A helical surface that mixes leucines with polar and charged side chains poses a double problem: a binder must cover the greasy patches while leaving the neighboring polar groups with partners or access to water. Here that surface belonged to a flagellar protein, possibly a single domain of it, and the binder was a nanobody.

Target sequence: MARKFMNAQPQVKCEYMTPMEVVMSYQALLEHSNQMLANVRNEDWDALIETEVNYVREVERLSQHEPHVQLDDDQQLQKLQLLHKIMDQDREIRERLIARRAKLEETLLSMQKKQKLEHSYRN

Starting nanobody: EVQLVESGGGLVQTGDSLRLSCAASGSKEPIPIMAWFRQAPGKQRELVARVSSSGSTYYADFAKVRFTISRDTAKQTVYLQMSSLRPEDTAVYYCAVVTRTGGYWGQGTQVTVSS

Modelled complex:
Amino acid sequence: MARKFMNAQPQVKCEYMTPMEVVMSYQALLEHSNQMLANVRNEDWDALIETEVNYVREVERLSQHEPHVQLDDDQQLQKLQLLHKIMDQDREIRERLIARRAKLEETLLSMQKKQKLEHSYRN
Amino acid sequence: EVQLVESGGGLVQTGDSLRLSCAASGSKEPIPIMAWFRQAPGKQRELVARVSSSGSTYYADFAKVRFTISRDTAKQTVYLQMSSLRPEDTAVYYCAVVTRTGGYWGQGTQVTVSS
Repeated sequence: MARKFMNAQPQVKCEYMTPMEVVMSYQALLEHSNQMLANVRNEDWDALIETEVNYVREVERLSQHEPHVQLDDDQQLQKLQLLHKIMDQDREIRERLIARRAKLEETLLSMQKKQKLEHSYRN
Repeated sequence: EVQLVESGGGLVQTGDSLRLSCAASGSKEPIPIMAWFRQAPGKQRELVARVSSSGSTYYADFAKVRFTISRDTAKQTVYLQMSSLRPEDTAVYYCAVVTRTGGYWGQGTQVTVSS
């Protein structure tokens, strides 16, 4: 079915998202955050990196377009609910990443001590 | 099913302080976010401040210096302390609550600041 060409606008500097698209973008962020949380719980660090790229891309897209969009009252509450869920998961993700870093640092220090002892015995 | 009871609005003079309260009832679980919005005549409703169950706060730019949001988790009550009020703060102030399943608005309380 052919549609009217009224939507063919030349040279729009910034394409605005609709209010619905803004809400859908927050839903997509939550989906990526769910995947990231699953990755850290399973200690699948390669998958986490891939998922984070998608998350950051969506954050960047949203930050560029959202300031030009007015949400209605119900959409504002939807956004707050989605933000809360994302922030809550981000807290757990961050906590697990900090614990992993601490574990790796502990292992690396132990390996360095062992290497220094081996060099001492050679002389 | 969440009921919100707002109080504390009224007519005040420029420079006065005012404290708004909103008590939430009917929620079976702790409320993740409680917030205040306002709507001035001819304008869209805008966020003033929000507070999470952990105590984390966020303020709109116009509110950062003069307004303080707080909550009493045991009573599920949110407060907005407004100081150094100005005529441009005149608006209907709405309590908002976000739960895991949805969001709820209060009926609003009028704040009018005269010159």

All structures and effects on binding were computed rather than measured. Numbering runs sequentially along each chain, not by an antibody scheme.

At the start, the binder's framework residues F37 and W105 lay against target D73, Q76, L77 and L80, while binder R45 formed a salt bridge with D73. Of the variable loops, CDR1 met target H84, CDR2 met L80, and CDR3 met L80 and Q81. Each variant was built on and compared with the best design so far, called the working design.

## Variant 1

With R50->V/G102->D/G103->D, affinity was predicted to fall sharply. Binder R50 had rested on target L80, and the two glycines had grazed target Q81 and L77. The variant could not be placed reliably, so its contacts offered no explanation, and the starting design stayed.

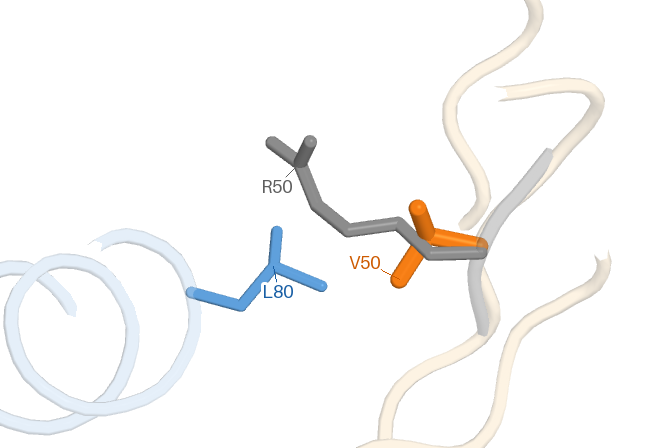
R50->V is overlaid on the earlier pose near target L80, with the old side chain gray, the new one orange and the target blue. Throughout, dashed lines are the polar contacts of just the one model drawn; a bond that most other predictions lack is treated as absent in the text.

## Variant 2

With R50->Q/T101->W/Y104->Q applied, modelled binding was greatly reduced. The edits again replaced the arginine on target L80, along with two CDR3 residues at the fringe of the site. No dependable complex emerged. Losing binder R50 was a shared suspect, but neither variant isolated it.

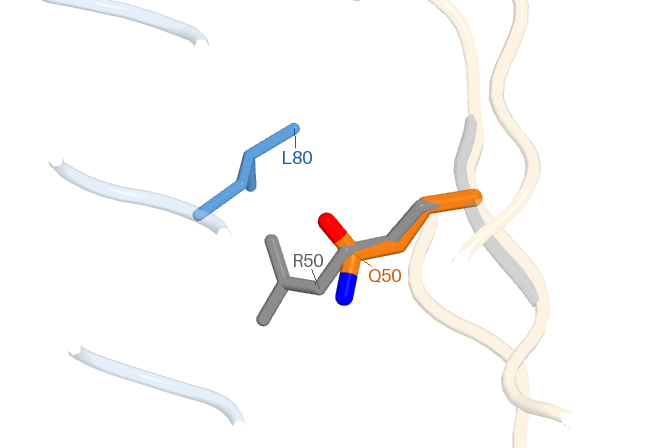
R50->Q is superimposed on the earlier pose beside target L80.

## Variant 3

I33->G/A96->Q/R100->Y gave a binder expected to be much looser than the working design. Binder I33 had leaned on target H84, A96 had skimmed target L77, and the R100 backbone had hydrogen-bonded to target Q81. Glycine may have removed useful packing, but the new arrangement was too uncertain to tell.

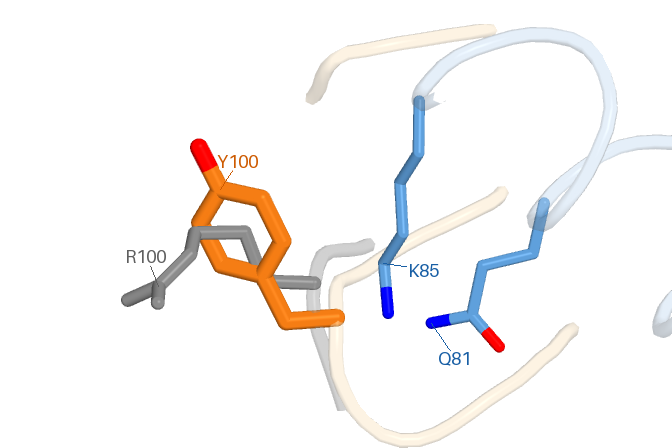
R100->Y is laid onto the earlier pose with target Q81 and K85.

## Variant 4

After G102->H, predicted affinity held about level. Histidine, like glycine, only brushed target Q81, suggesting room for a side chain but little for it to grip. The edit was not kept.

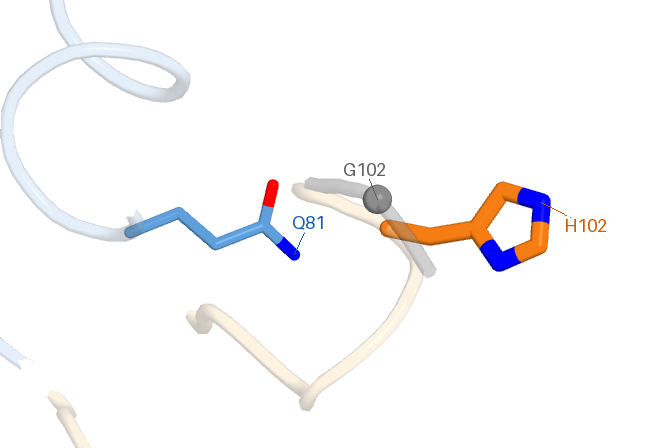
G102->H is shown beside target Q81.

## Variant 5

Given R100->H/G103->A/Y104->R, affinity was expected to decrease. These CDR3 positions had supplied a backbone hydrogen bond to target Q81 and glancing contact with target L77. With no trustworthy placement, the cause remained open, and the starting design stayed.

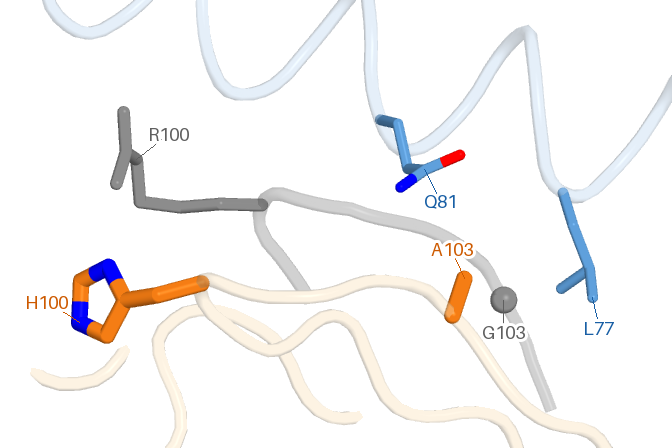
R100->H/G103->A is shown with target L77 and Q81.

## Variant 6

With S53->D/S56->D/R100->N in place, computed binding was enhanced. Binder S56 had lacked a steady partner, whereas the negatively charged D56 formed a salt bridge with target R91. Position 53 still made no lasting contact, and N100 kept the backbone hydrogen bond to target Q81.

The new charge pair was a plausible contributor, although the edits arrived together and could not be credited separately. All three entered the working design.

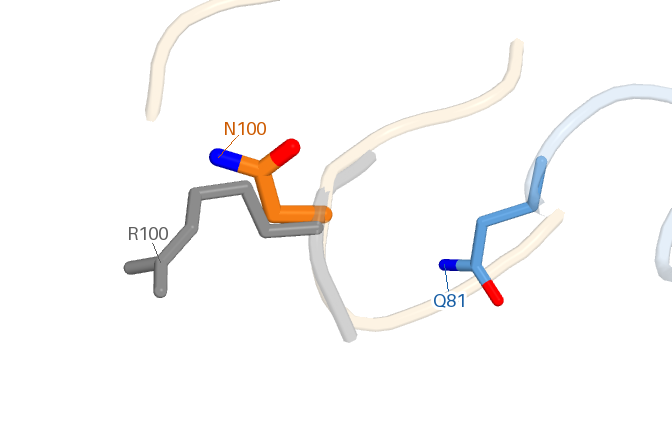
R100->N is shown next to target Q81.

## Variant 7

I33->T/D56->S/V98->Y produced a binder predicted to be far looser. Binder I33 had covered target L80 and H84, V98 had nestled against target L77, L80 and Q81, and D56 had paired with target R91. Added polarity, added bulk or lost charge could each have hurt, but no credible pose distinguished them.

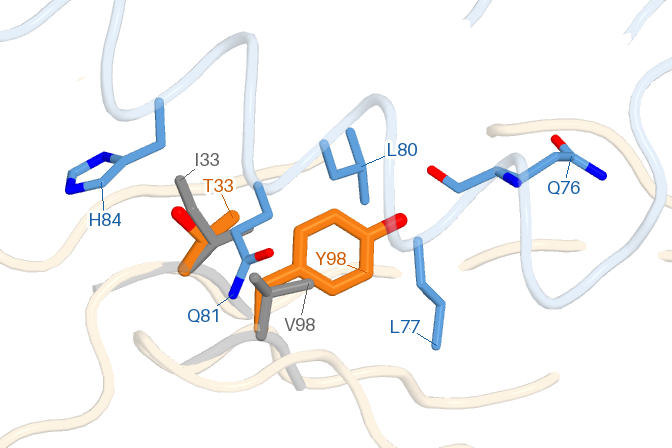
V98->Y/I33->T is overlaid on the earlier pose among target Q76, L77, L80, Q81 and H84.

## Variant 8

As a result of D56->Y, modelled affinity decreased. The salt bridge to target R91 gave way to a faint touch from the neutral ring. Lost charge pairing or awkward bulk could have accounted for this, and binder D56 was retained.

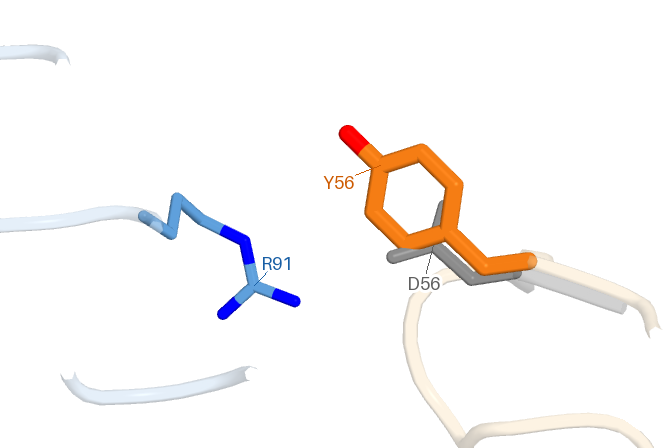
D56->Y is shown with target R91.

## Variant 9

With N100->Y, affinity was predicted to drop. The hydrogen bond to target Q81 survived, as it came from the binder's backbone, so the contacts did not explain the loss. Asparagine stayed.

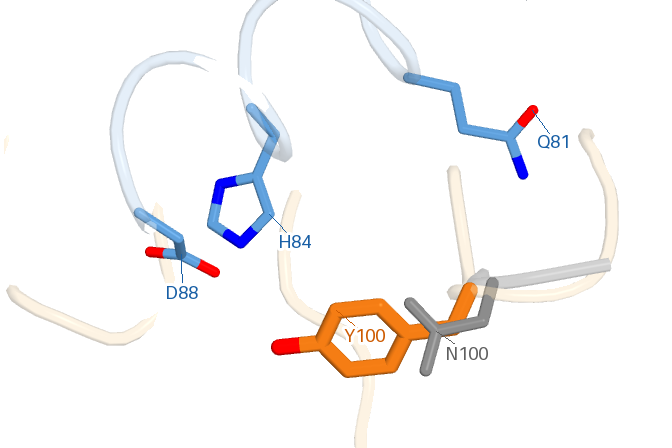
N100->Y is shown with target Q81, H84 and D88.

## Variant 10

Once G103->R was applied, predicted binding strengthened. Glycine had scarcely reached target L77. Arginine lay along target L77, Q78 and Q81, hydrogen-bonded to Q81 and formed a salt bridge with target D74. Binder A96 also settled against L77.

Arginine seemed to suit this mixed surface because its hydrocarbon stem can cover a leucine while its charged tip finds polar partners. The edit joined the working design.

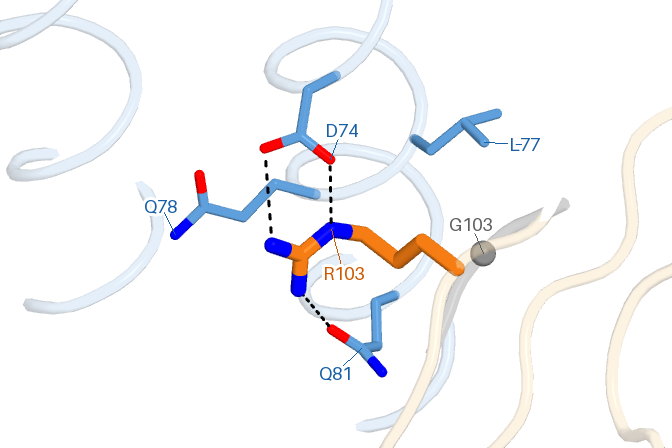
G103->R is shown among target D74, L77, Q78 and Q81.

## Variant 11

D56->H left expected binding on par with the working design. By now binder D56 had no steady target contact, and histidine found none either. The earlier bridge to target R91 thus appeared dispensable in this background: a residue's role can shift after an edit elsewhere. D56 remained.

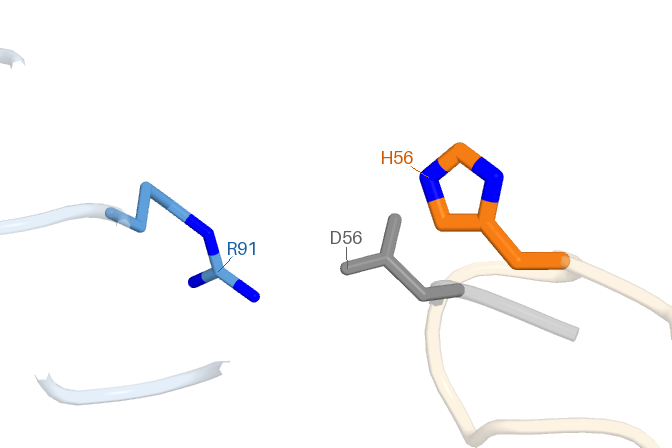
D56->H is shown with target R91.

## Variant 12

Following R50->I/D53->Y/Y104->V, computed affinity fell steeply. Binder R50 had sat against target L80, while D53 and Y104 had lightly touched target H84 and L77, respectively. The variant had no reliable pose. Every replacement of R50 had now fared badly, though always alongside other edits.

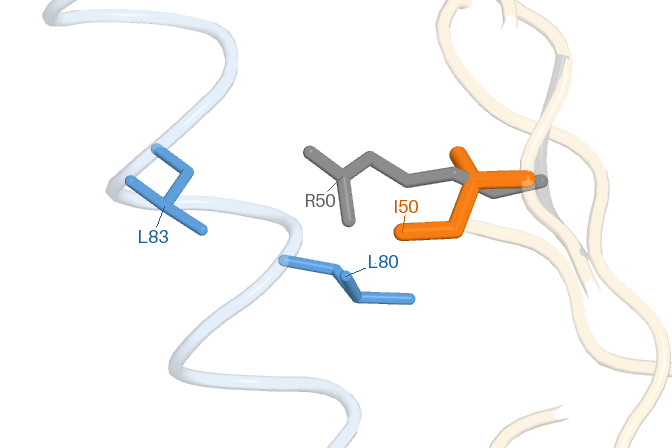
R50->I is superimposed on the earlier pose near target L80 and L83.

## Variant 13

Given P32->G, affinity was expected to increase. Proline had pressed on target H84, which glycine hardly met. Instead, binder D53 now lay against H84 and hydrogen-bonded to it. This brought D53 near the like charge of target D88, and binder R50 lost its packing against target L80.

Removing the rigid proline may have let the loops resettle around the histidine, with gains outweighing those costs. The edit was carried forward.

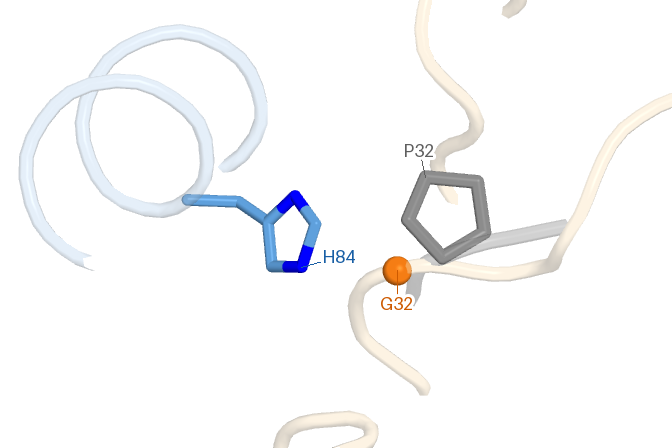
P32->G is shown beside target H84.

## Variant 14

With I33->L/A96->I/R103->N applied, modelled binding was much weaker. Binder N103 still lay against target L77 and hydrogen-bonded to its backbone, but lacked arginine's contacts with target D74, Q78 and Q81. Binder L33 kept target H84 while trading L80 for M87, and I96 only grazed L80.

The framework also lost contacts with target Q70 and L77 and its salt bridge to D73. New contacts from binder D53 to target R91 and binder V98 to target H84 did not compensate. The whole binder may have shifted, and the edits were dropped.

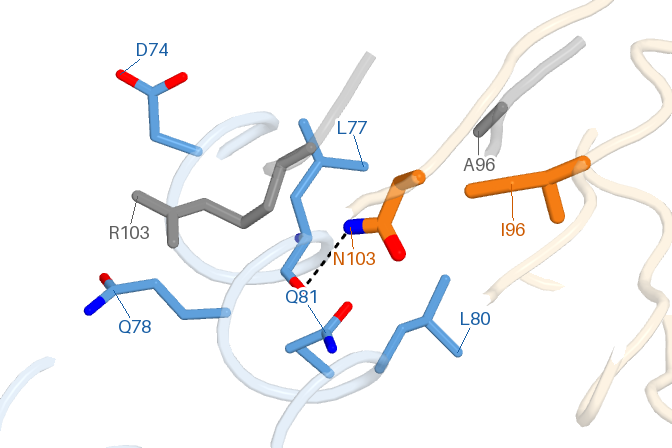
R103->N/A96->I is shown with target D74, L77, Q78, L80 and Q81.

## Variant 15

T101->S yielded a binder predicted to be about as tight as the working design. Both residues merely skimmed target Q81, so threonine's extra methyl group apparently mattered little. T101 stayed.

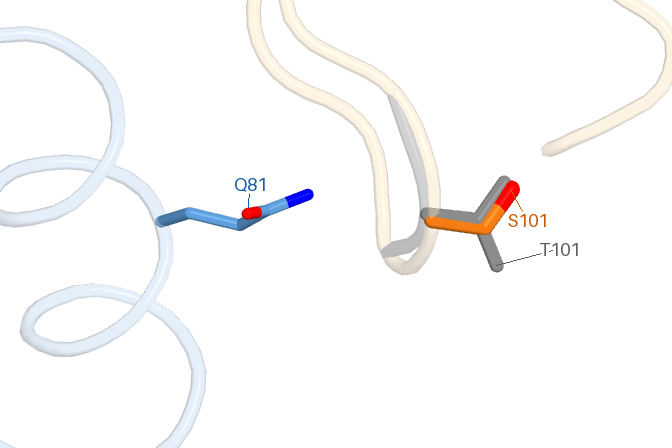
T101->S is shown near target Q81.

## Variant 16

As a result of N100->I, computed affinity declined. The binder's backbone hydrogen bond here, by now directed to target K85, switched back to target Q81. Since tyrosine had also lost to asparagine, a compact polar residue may have suited this loop best. The edit was not kept.

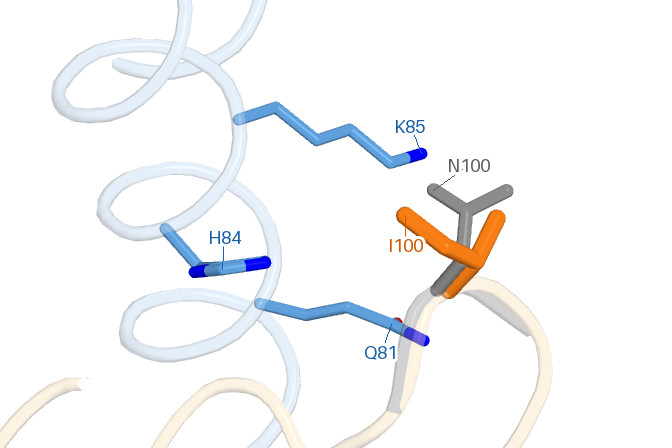
N100->I is shown with target Q81, H84 and K85.

## What the target favored

The best design was variant 13, carrying P32->G/S53->D/S56->D/R100->N/G103->R. It was predicted to bind far better than the start, and its interface was modelled with confidence.

Final sequence: EVQLVESGGGLVQTGDSLRLSCAASGSKEPIGIMAWFRQAPGKQRELVARVSDSGDTYYADFAKVRFTISRDTAKQTVYLQMSSLRPEDTAVYYCAVVTNTGRYWGQGTQVTVSS

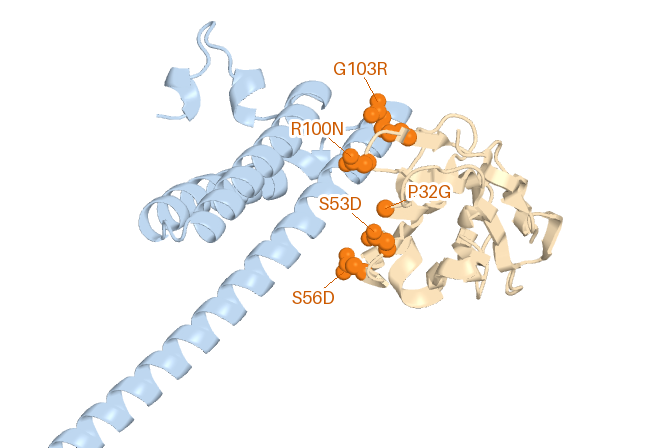
The final complex is shown with the target pale blue, the binder pale orange and the side chains that differ from the start as orange spheres.

The predictions favored hydrophobic cover for target L77 and L80, supplied by binder I33, F37, A96, V98 and W105. Beside that patch, binder arginines 45 and 103 paired with target D73 and D74. The CDR3 backbone hydrogen-bonded to target Q81 and K85, with asparagine preferred at binder position 100. Near target H84, glycine at binder position 32 was favored, with D53 as the histidine's polar partner. R103 and G32 had the clearest support, each having helped as a single edit.

Binder positions 101 and 102 tolerated serine and histidine, respectively. D56, which finally rested on target M87, had tolerated histidine. The predictions argued against tyrosine at 56 and against tyrosine or isoleucine at 100. Less certainly, because those edits came in groups, they discouraged replacing binder R50 or R103, or changing the shape or polarity of I33, A96 and V98.